# Reshaping a minibinder against a DUF192 domain

The starting design is a 67-residue minibinder that lays a long loop against a DUF192 domain-containing protein from a Chloroflexota bacterium. All structures and outcomes here come from computation, and no affinity has been measured.

Target sequence: MLGSCSDGDSTATGSSPGAGTGTPGATLSTSVVTFRSGAGQPVALNVEVADTAEKRARGLMLRTSLAEDDGMLFVFEGESKAGFYMKDTLIPLSIAFIDANGTIVDIQDMQPQTTDVHYSEKPYRYAVEANQGWYGKKGIVVGDKVEVPIDSQ

Starting binder: MIKKVNVILPEKNVEEFSGVVFEYDIELDIDDDYTEEEIDYMVREYIVEKGLWKDFNPPYHIKSITQ

Computed backbone of the complex, before any changes:
């Protein structure tokens, strides 16, 4: 007679993976930055938002491409003088440094896979990386205004 | 001889980094004939002793060594 008395191989319900490893901060990872050049129409850049130390440190690391109108917005809690480097960044980028008033104070081109550290000429609150040449193509220059999509102040 | 070693680190708690960085000037007693490996061990020990990293091998880059 069939007596499968030892059918206790892990079919017991009991170990369900907990939800404790979920990261609730994954929302609002993208947004839009709007640049206002002098005589031109406003220009939009679709950005991922780096608003934590971990996201700012990773940047666009190891990306093999970035869509023409995509970029990354770096948000600091206050005035910053930290630098940017491109050691493990594989695509050429340009960075705009933006002060607390939303004014571009510096724009620099950065070469991929280099360890030069790029510093803003002036203190800044935000930085926006785009494909190298994007600011030039769009006619965006130092002194232009930027609408940064920060949730309520 | 006491030399200034410029090291580049992330803000913290990341394994690899290529974005926002911080630079530190540290002073180490380095002779001219030290190898890169000896210097790397000295830098790593300094970073650990300062409490910058505890449970991980710190990801750092030596940018320069000057007198």

Binder residues Ser18 to Val21 form backbone hydrogen bonds with the target's Arg56, Ala57, Gly83 and Tyr85. Earlier in the loop, the binder meets a target helix that includes Ala53 and Glu54, while its strands reach toward the target's Thr115, Val117 and Tyr119. Each candidate is built from, and compared with, the best design so far, called the template. All changes are in the binder.

## The long loop and its flanks

The first candidate, p.Val14Arg, replaces a loop valine that packs against the target's Glu54. Computed binding drops sharply, and no reliable pose emerges. Arginine might seem a good partner for glutamate, but its length, or its charge near the target's Arg58, may be a poor fit.

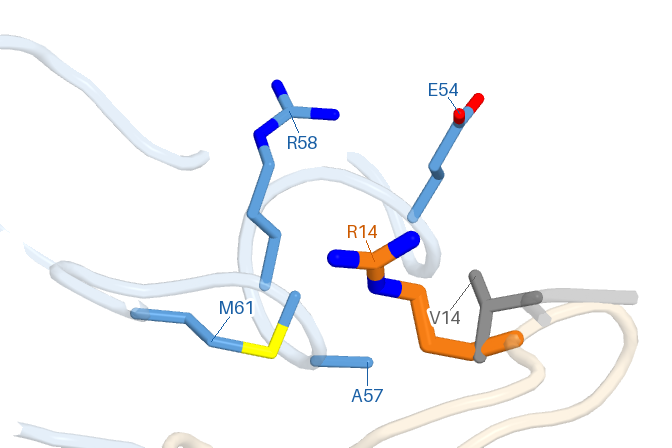
The p.Val14Arg change near target Glu54, Ala57, Arg58 and Met61, with the old side chain gray, the new one orange and target residues blue. Here and below, any dashes link polar atoms that lie close in one sampled model; the discussion ignores those that don't recur across predictions.

In p.Val21Tyr + p.Glu23Asp, the original valine rests on target Tyr85 and Val117, and the glutamate touches Val117 and hydrogen-bonds to Tyr119. The pair is expected to hurt, and the binder's placement becomes uncertain. Tyrosine may crowd the valine's site, though the two effects cannot be separated.

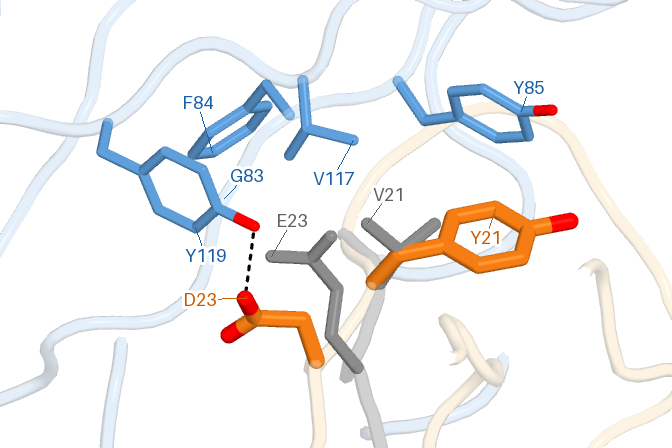
The p.Val21Tyr + p.Glu23Asp changes beside target Tyr85, Val117 and Tyr119.

Next, p.Lys12Tyr alters a loop lysine with no lasting target contact. Computed binding goes up, making this the template. Tyr12 packs on target Ala53 and Glu54, probably giving the helix a broad surface that the flexible lysine did not. Binder Ser18 and His61 gain hydrogen bonds to target Tyr85, while Val14 leaves target Glu54 and His61 leaves target Thr115.

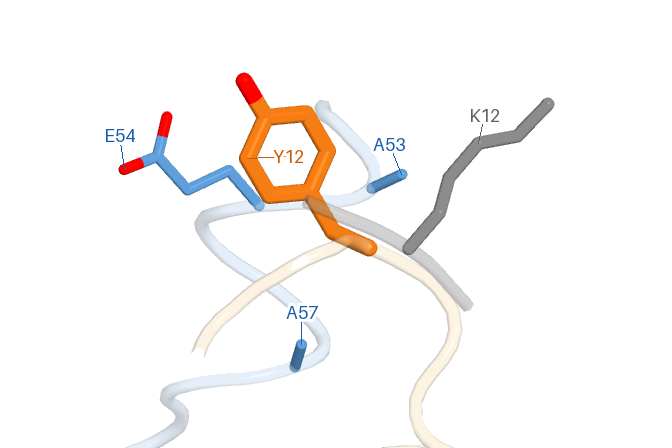
The p.Lys12Tyr change beside target Ala53, Glu54 and Ala57.

The candidate p.Tyr12Glu + p.Ser18Met + p.Lys63Ala replaces that tyrosine, a lysine lying on target Thr115, and a serine that hydrogen-bonds to the target loop at Tyr85, Lys87, Asp88 and Thr89. Computed binding falls steeply, with no dependable pose. Methionine lacks serine's hydroxyl, and glutamate brings negative charge toward target Glu54. Either could contribute, as could the shorter side chain at 63.

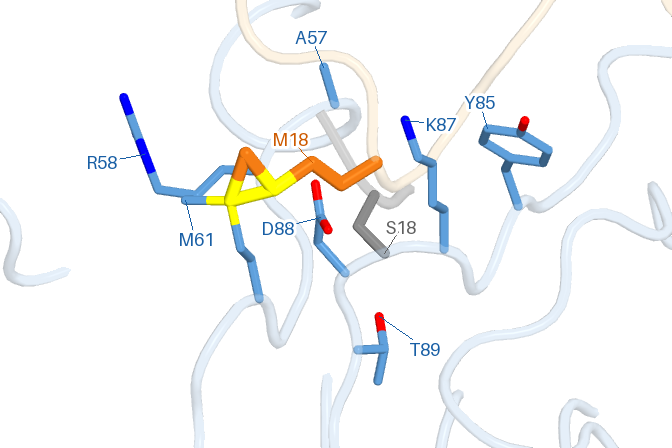
The p.Ser18Met change among target Ala57, Met61, Tyr85, Lys87, Asp88 and Thr89.

With p.Glu16Asp + p.Tyr34Asp + p.Asp55Asn, only the glutamate starts at the interface, near the like-charged target Asp88. Computed binding holds about level, and the template stays. Asp16 keeps the same charge near Asp88, and the other two positions remain without steady contacts, which may explain the indifference.

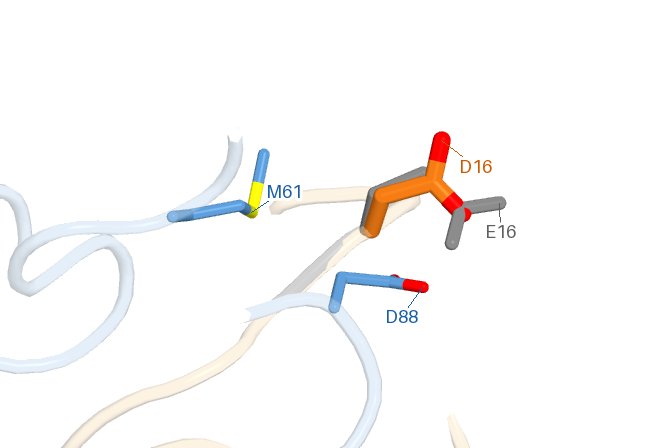
The p.Glu16Asp change near target Met61 and Asp88.

## Strand positions and the helix contact

In the binder's first strand, p.Ile8Pro replaces an isoleucine that packs on target Tyr85. Computed binding goes down. Pro8 still touches Tyr85, binder Val14 regains target Glu54, and binder Glu16 moves away from target Asp88. These contacts do not explain the decline, but proline lacks a backbone NH and may disturb the strand.

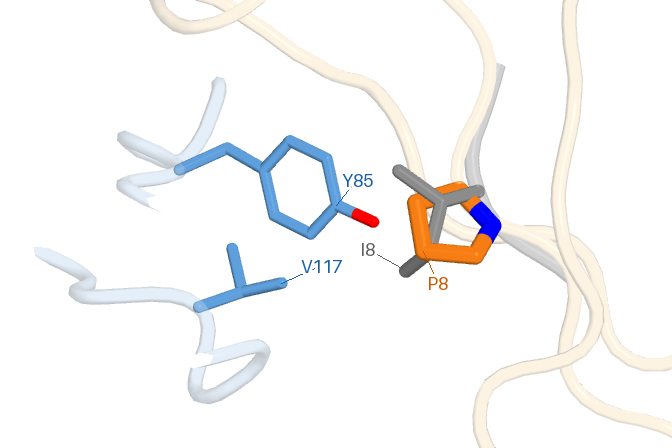
The p.Ile8Pro change beside target Tyr85 and Val117.

The candidate p.Ile8Glu + p.Tyr12Met + p.Glu23Asp alters the same isoleucine, the tyrosine on the target helix, and the glutamate bonded to target Tyr119. Together they are expected to hurt badly, and no convincing pose is found. Placing a charge at a hydrophobic contact and removing the ring at 12 are both plausible costs.

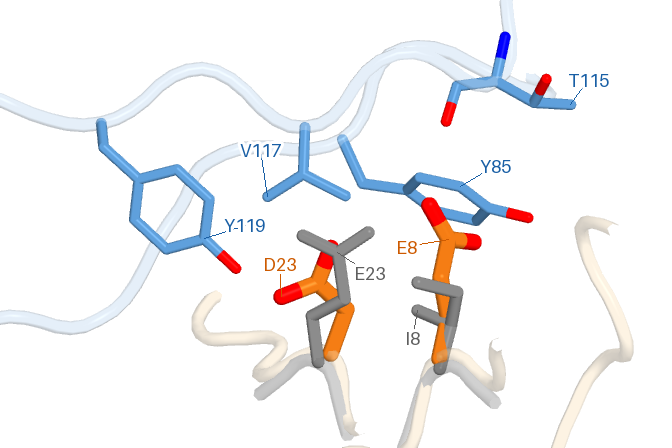
The p.Ile8Glu + p.Glu23Asp changes, overlaid on the earlier design's pose, near target Tyr85, Val117 and Tyr119.

In p.Val14Ile + p.Phe22His, the valine currently lies against target Arg58 and the phenylalanine against target Ala82. This pair is expected to help and becomes the template. Ile14 packs on target Ala57, and His22 keeps the Ala82 contact. Binder Tyr12 gains a hydrogen bond to target Glu54, while binder Glu11 loses its packing on target Ala53. The loop may sit better on the helix, although neither change can claim the gain alone.

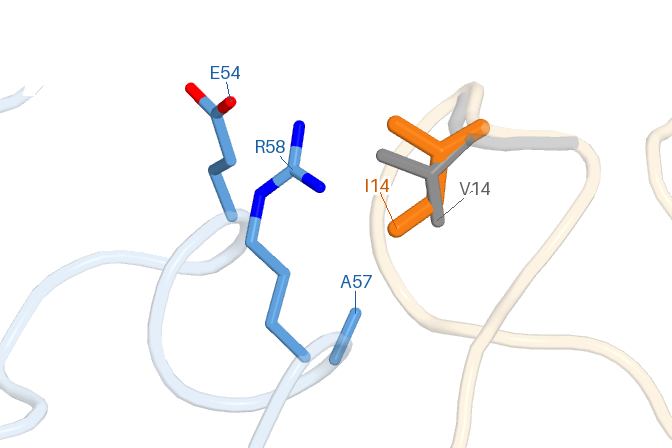
The p.Val14Ile change beside target Glu54, Ala57 and Arg58.

Then comes p.Phe17Tyr + p.Glu23Asp + p.Lys63Arg. The phenylalanine touches target Ala57 and Tyr85, the glutamate Val117 and Tyr119, and the lysine Thr115. Computed binding rises, and all three are carried forward. Tyr17 preserves the ring's contacts, and Asp23 adds packing and a backbone hydrogen bond with target Tyr119. Arg63 hydrogen-bonds to the backbone of target Thr115 and forms a salt bridge with target Asp116.

These added polar contacts may account for the gain. Since Asp23 also appears in two poorer candidates, it shows why a change should not be judged by its companions.

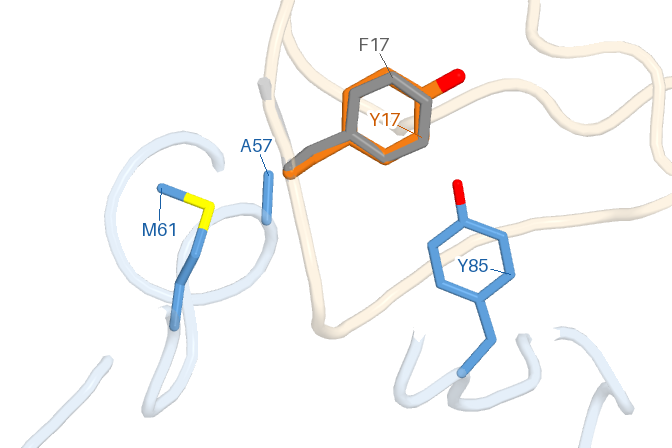
The p.Phe17Tyr change beside target Ala57, Met61 and Tyr85.

## The loop's center and its neighbors

The pair p.Tyr12Phe + p.Val20Ile alters the tyrosine bonded to target Glu54 and a valine nestled among target Arg56, Phe74, Phe76 and Phe84. Computed binding goes down a long way. Phe12 makes no steady contact, Ile20 trades target Phe74 for Ala82, and binder Arg63 loses its salt bridge. The hydroxyl may be what holds residue 12 on the helix, and the pocket may be too tight for isoleucine. Even chemically conservative changes can be costly.

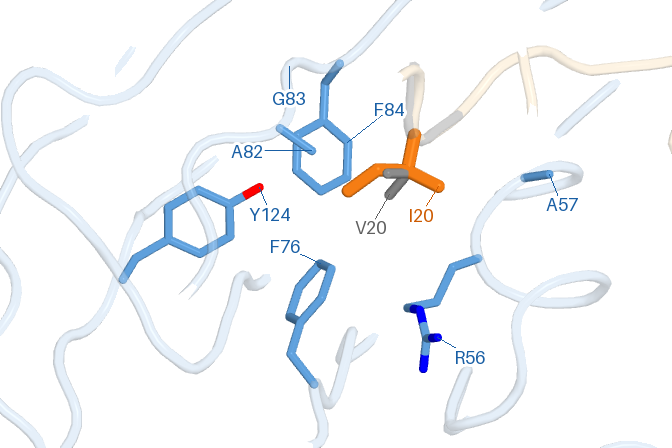
The p.Val20Ile change among target Arg56, Phe76, Ala82 and Phe84.

In p.Glu11Met + p.Tyr17Ala + p.Val21Thr, the glutamate only grazes the target, whereas the tyrosine and valine both pack on target Tyr85. The set is expected to hurt greatly, leaving no trustworthy pose. Removing a ring and adding a polar group may weaken the hydrophobic cover around Tyr85.

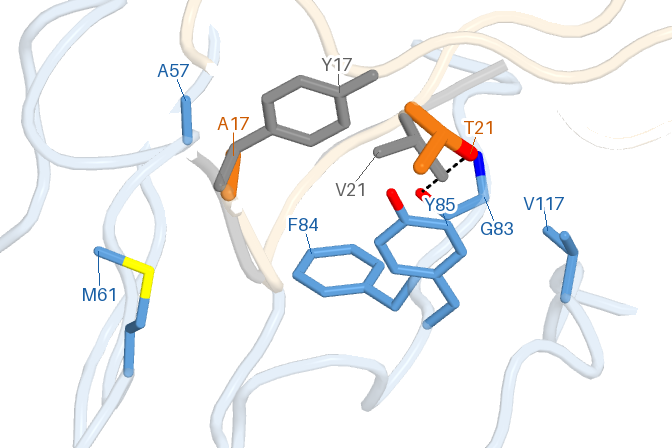
The p.Val21Thr + p.Tyr17Ala changes near target Ala57, Tyr85 and Val117.

The candidate p.Gly19Lys + p.Arg63Asn replaces a glycine whose backbone bonds to target Ala57 and Tyr85, along with the arginine at target Thr115 and Asp116. Computed binding plunges, and the pose is unresolved. Such a close backbone approach probably leaves little room for lysine, and asparagine cannot form the salt bridge.

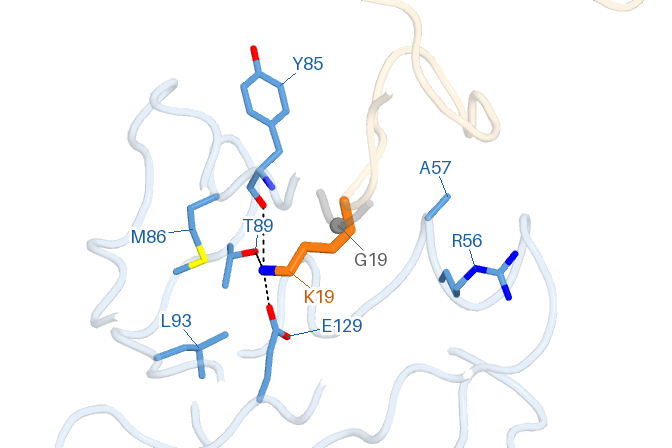
The p.Gly19Lys change among target Arg56, Ala57, Tyr85, Met86 and Thr89.

With p.Ile8Val + p.Tyr60Thr, the isoleucine starts on target Tyr85 and the tyrosine has no persistent contact. Computed binding goes up, and the template takes both changes. Val8 still packs on Tyr85, while Thr60 makes no steady contact either. Binder Ile14 loses target Ala57, and binder Arg63 loses its salt bridge, so the contacts leave this gain unexplained.

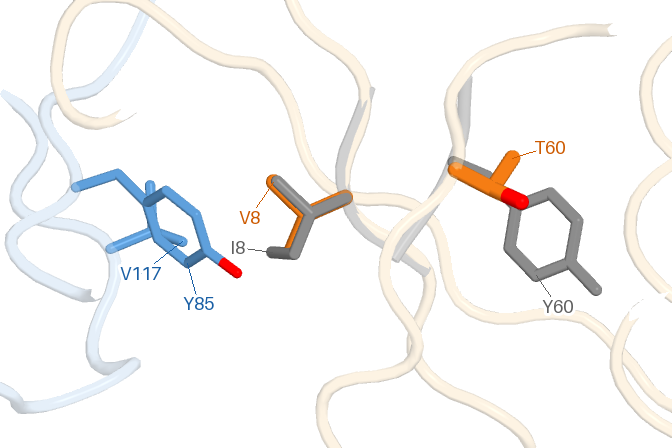
The p.Ile8Val + p.Tyr60Thr candidate, with target Tyr85 and Val117 drawn.

## The helix edge and the surface around target Tyr85

In p.Tyr12Phe + p.Ile14Tyr, the tyrosine bonds to target Glu54 and the isoleucine now rests on target Arg58. The changes are expected to hurt severely, and the binder has no settled placement. The hydroxyl at 12 is missing again, and tyrosine at 14 may be too large, as arginine may have been.

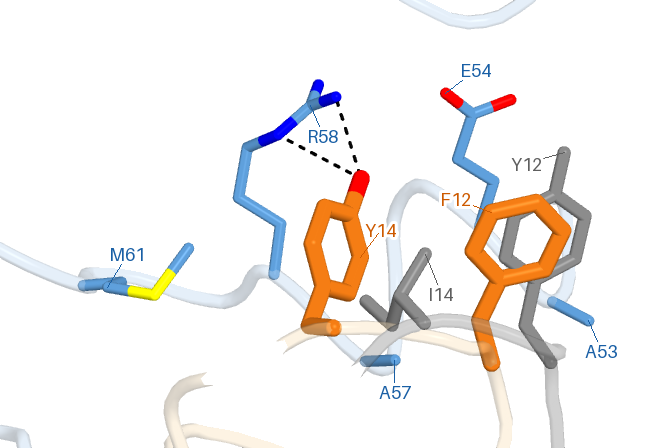
The p.Tyr12Phe + p.Ile14Tyr changes along target Ala53, Glu54, Ala57 and Arg58.

The pair p.Ile14Val + p.His61Asp alters that isoleucine and a histidine hydrogen-bonded to target Tyr85. Computed binding falls far below the template's. Val14 only brushes the helix, while Asp61 keeps the hydrogen bond and gains packing and a salt bridge with target Lys87. Lost helix packing or the cost of stripping water from aspartate may outweigh that gain. A new salt bridge does not guarantee a better prediction.

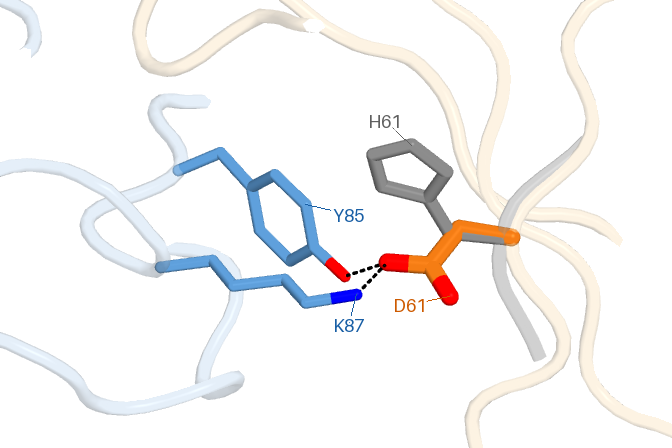
The p.His61Asp change beside target Tyr85 and Lys87.

Next, p.Glu16Gln + p.Val21Phe replaces the glutamate near target Asp88 and the valine on target Tyr85 and Val117. A large drop in computed binding follows, without a credible pose. Glutamine should ease charge repulsion, so the bulky ring at 21 is the likelier cause, though it is not tested alone.

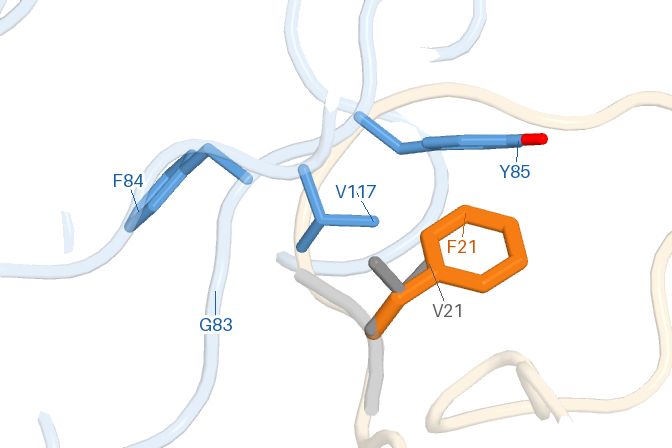
The p.Val21Phe change beside target Gly83, Phe84, Tyr85 and Val117.

The single change p.Tyr17Gly removes the ring that packs on target Ala57 and Tyr85. It is expected to hurt substantially. Gly17 makes a backbone hydrogen bond to target Asp88, and binder Val8 and Glu11 gain contacts, including a salt bridge from Glu11 to target Arg56. However, binder Tyr12 loses its bond to target Glu54, Ser18 its bond to target Tyr85, and His22 its packing on target Ala82. The ring probably both fills space and steadies the loop.

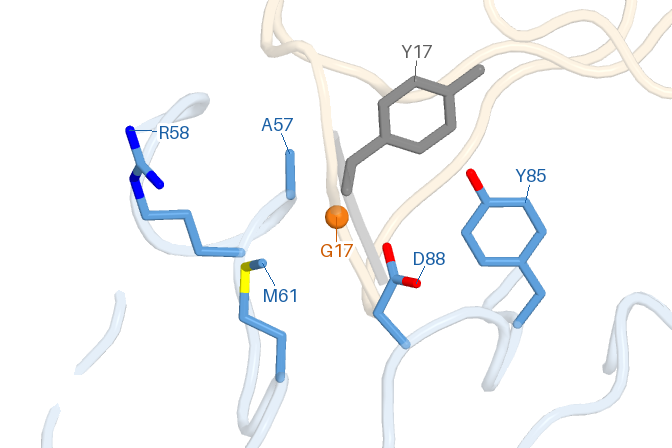
The p.Tyr17Gly change near target Ala57, Met61, Tyr85 and Asp88.

In p.Val8Trp + p.His22Met, the valine touches target Tyr85 and the histidine target Ala82. Computed binding goes down steeply, and no pose is well supported. Tryptophan may overfill a site that accepts valine or isoleucine, and methionine may replace a flat ring poorly.

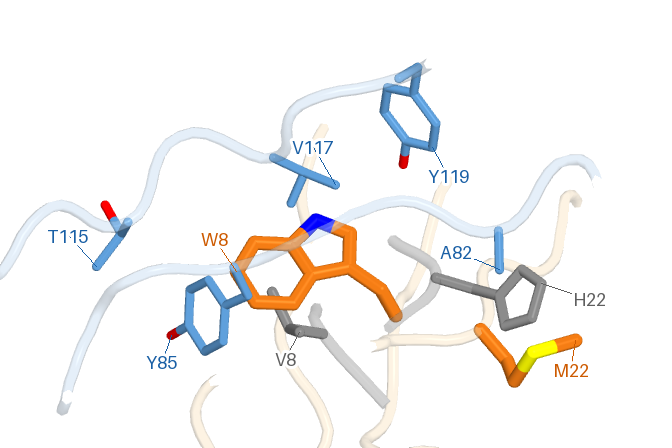
The p.Val8Trp + p.His22Met changes near target Ala82, Tyr85 and Val117.

The candidate p.Val21His + p.His61Val exchanges the valine packed on target Tyr85 and Val117 and the histidine bonded to Tyr85. The swap is expected to hurt heavily and gives no reliable placement. It puts a larger, polar ring at 21 and removes the side chain's capacity for hydrogen bonding at 61, either of which could matter.

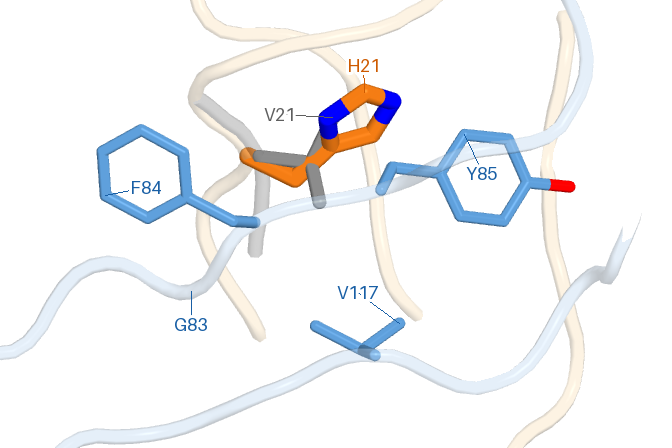
The p.Val21His change beside target Gly83, Phe84, Tyr85 and Val117.

## The assembled interface

The best design overall is the template established by p.Ile8Val + p.Tyr60Thr. It also carries p.Lys12Tyr + p.Val14Ile + p.Phe17Tyr + p.Phe22His + p.Glu23Asp + p.Lys63Arg. Its computed binding is far above the starting design's, and its interface is predicted with confidence.

Final binder: MIKKVNVVLPEYNIEEYSGVVHDYDIELDIDDDYTEEEIDYMVREYIVEKGLWKDFNPPTHIRSITQ

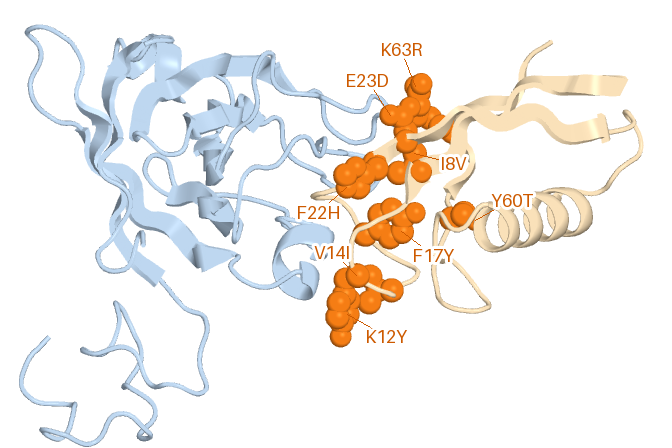
The final complex, with the target pale blue, the binder pale orange and side chains that differ from the start as orange spheres.

The predictions favor keeping the binder's central loop intact: Ser18 for hydrogen bonds to the target loop, Gly19 for close backbone approach, Val20 for the phenylalanine-lined pocket and Val21 for target Tyr85 and Val117. Every candidate altering this stretch fares worse, although each carries other changes too.

Around that core, the clearest computed preferences are for tyrosine at binder position 12, reaching target Ala53 and Glu54, and an aromatic ring at 17, against target Ala57 and Tyr85. Compact, branched hydrophobic residues suit 8 and 14. With less direct evidence, the predictions favor His22 on target Ala82, Asp23 at target Tyr119, His61 at target Tyr85 and Arg63 on target Thr115.

The models argue against proline at binder position 8, arginine at 14 and glycine at 17. More tentatively, they discourage bulky side chains at 8, 14 and 19 to 21, removing the hydroxyl at 12, and pursuing salt bridges at the expense of close packing.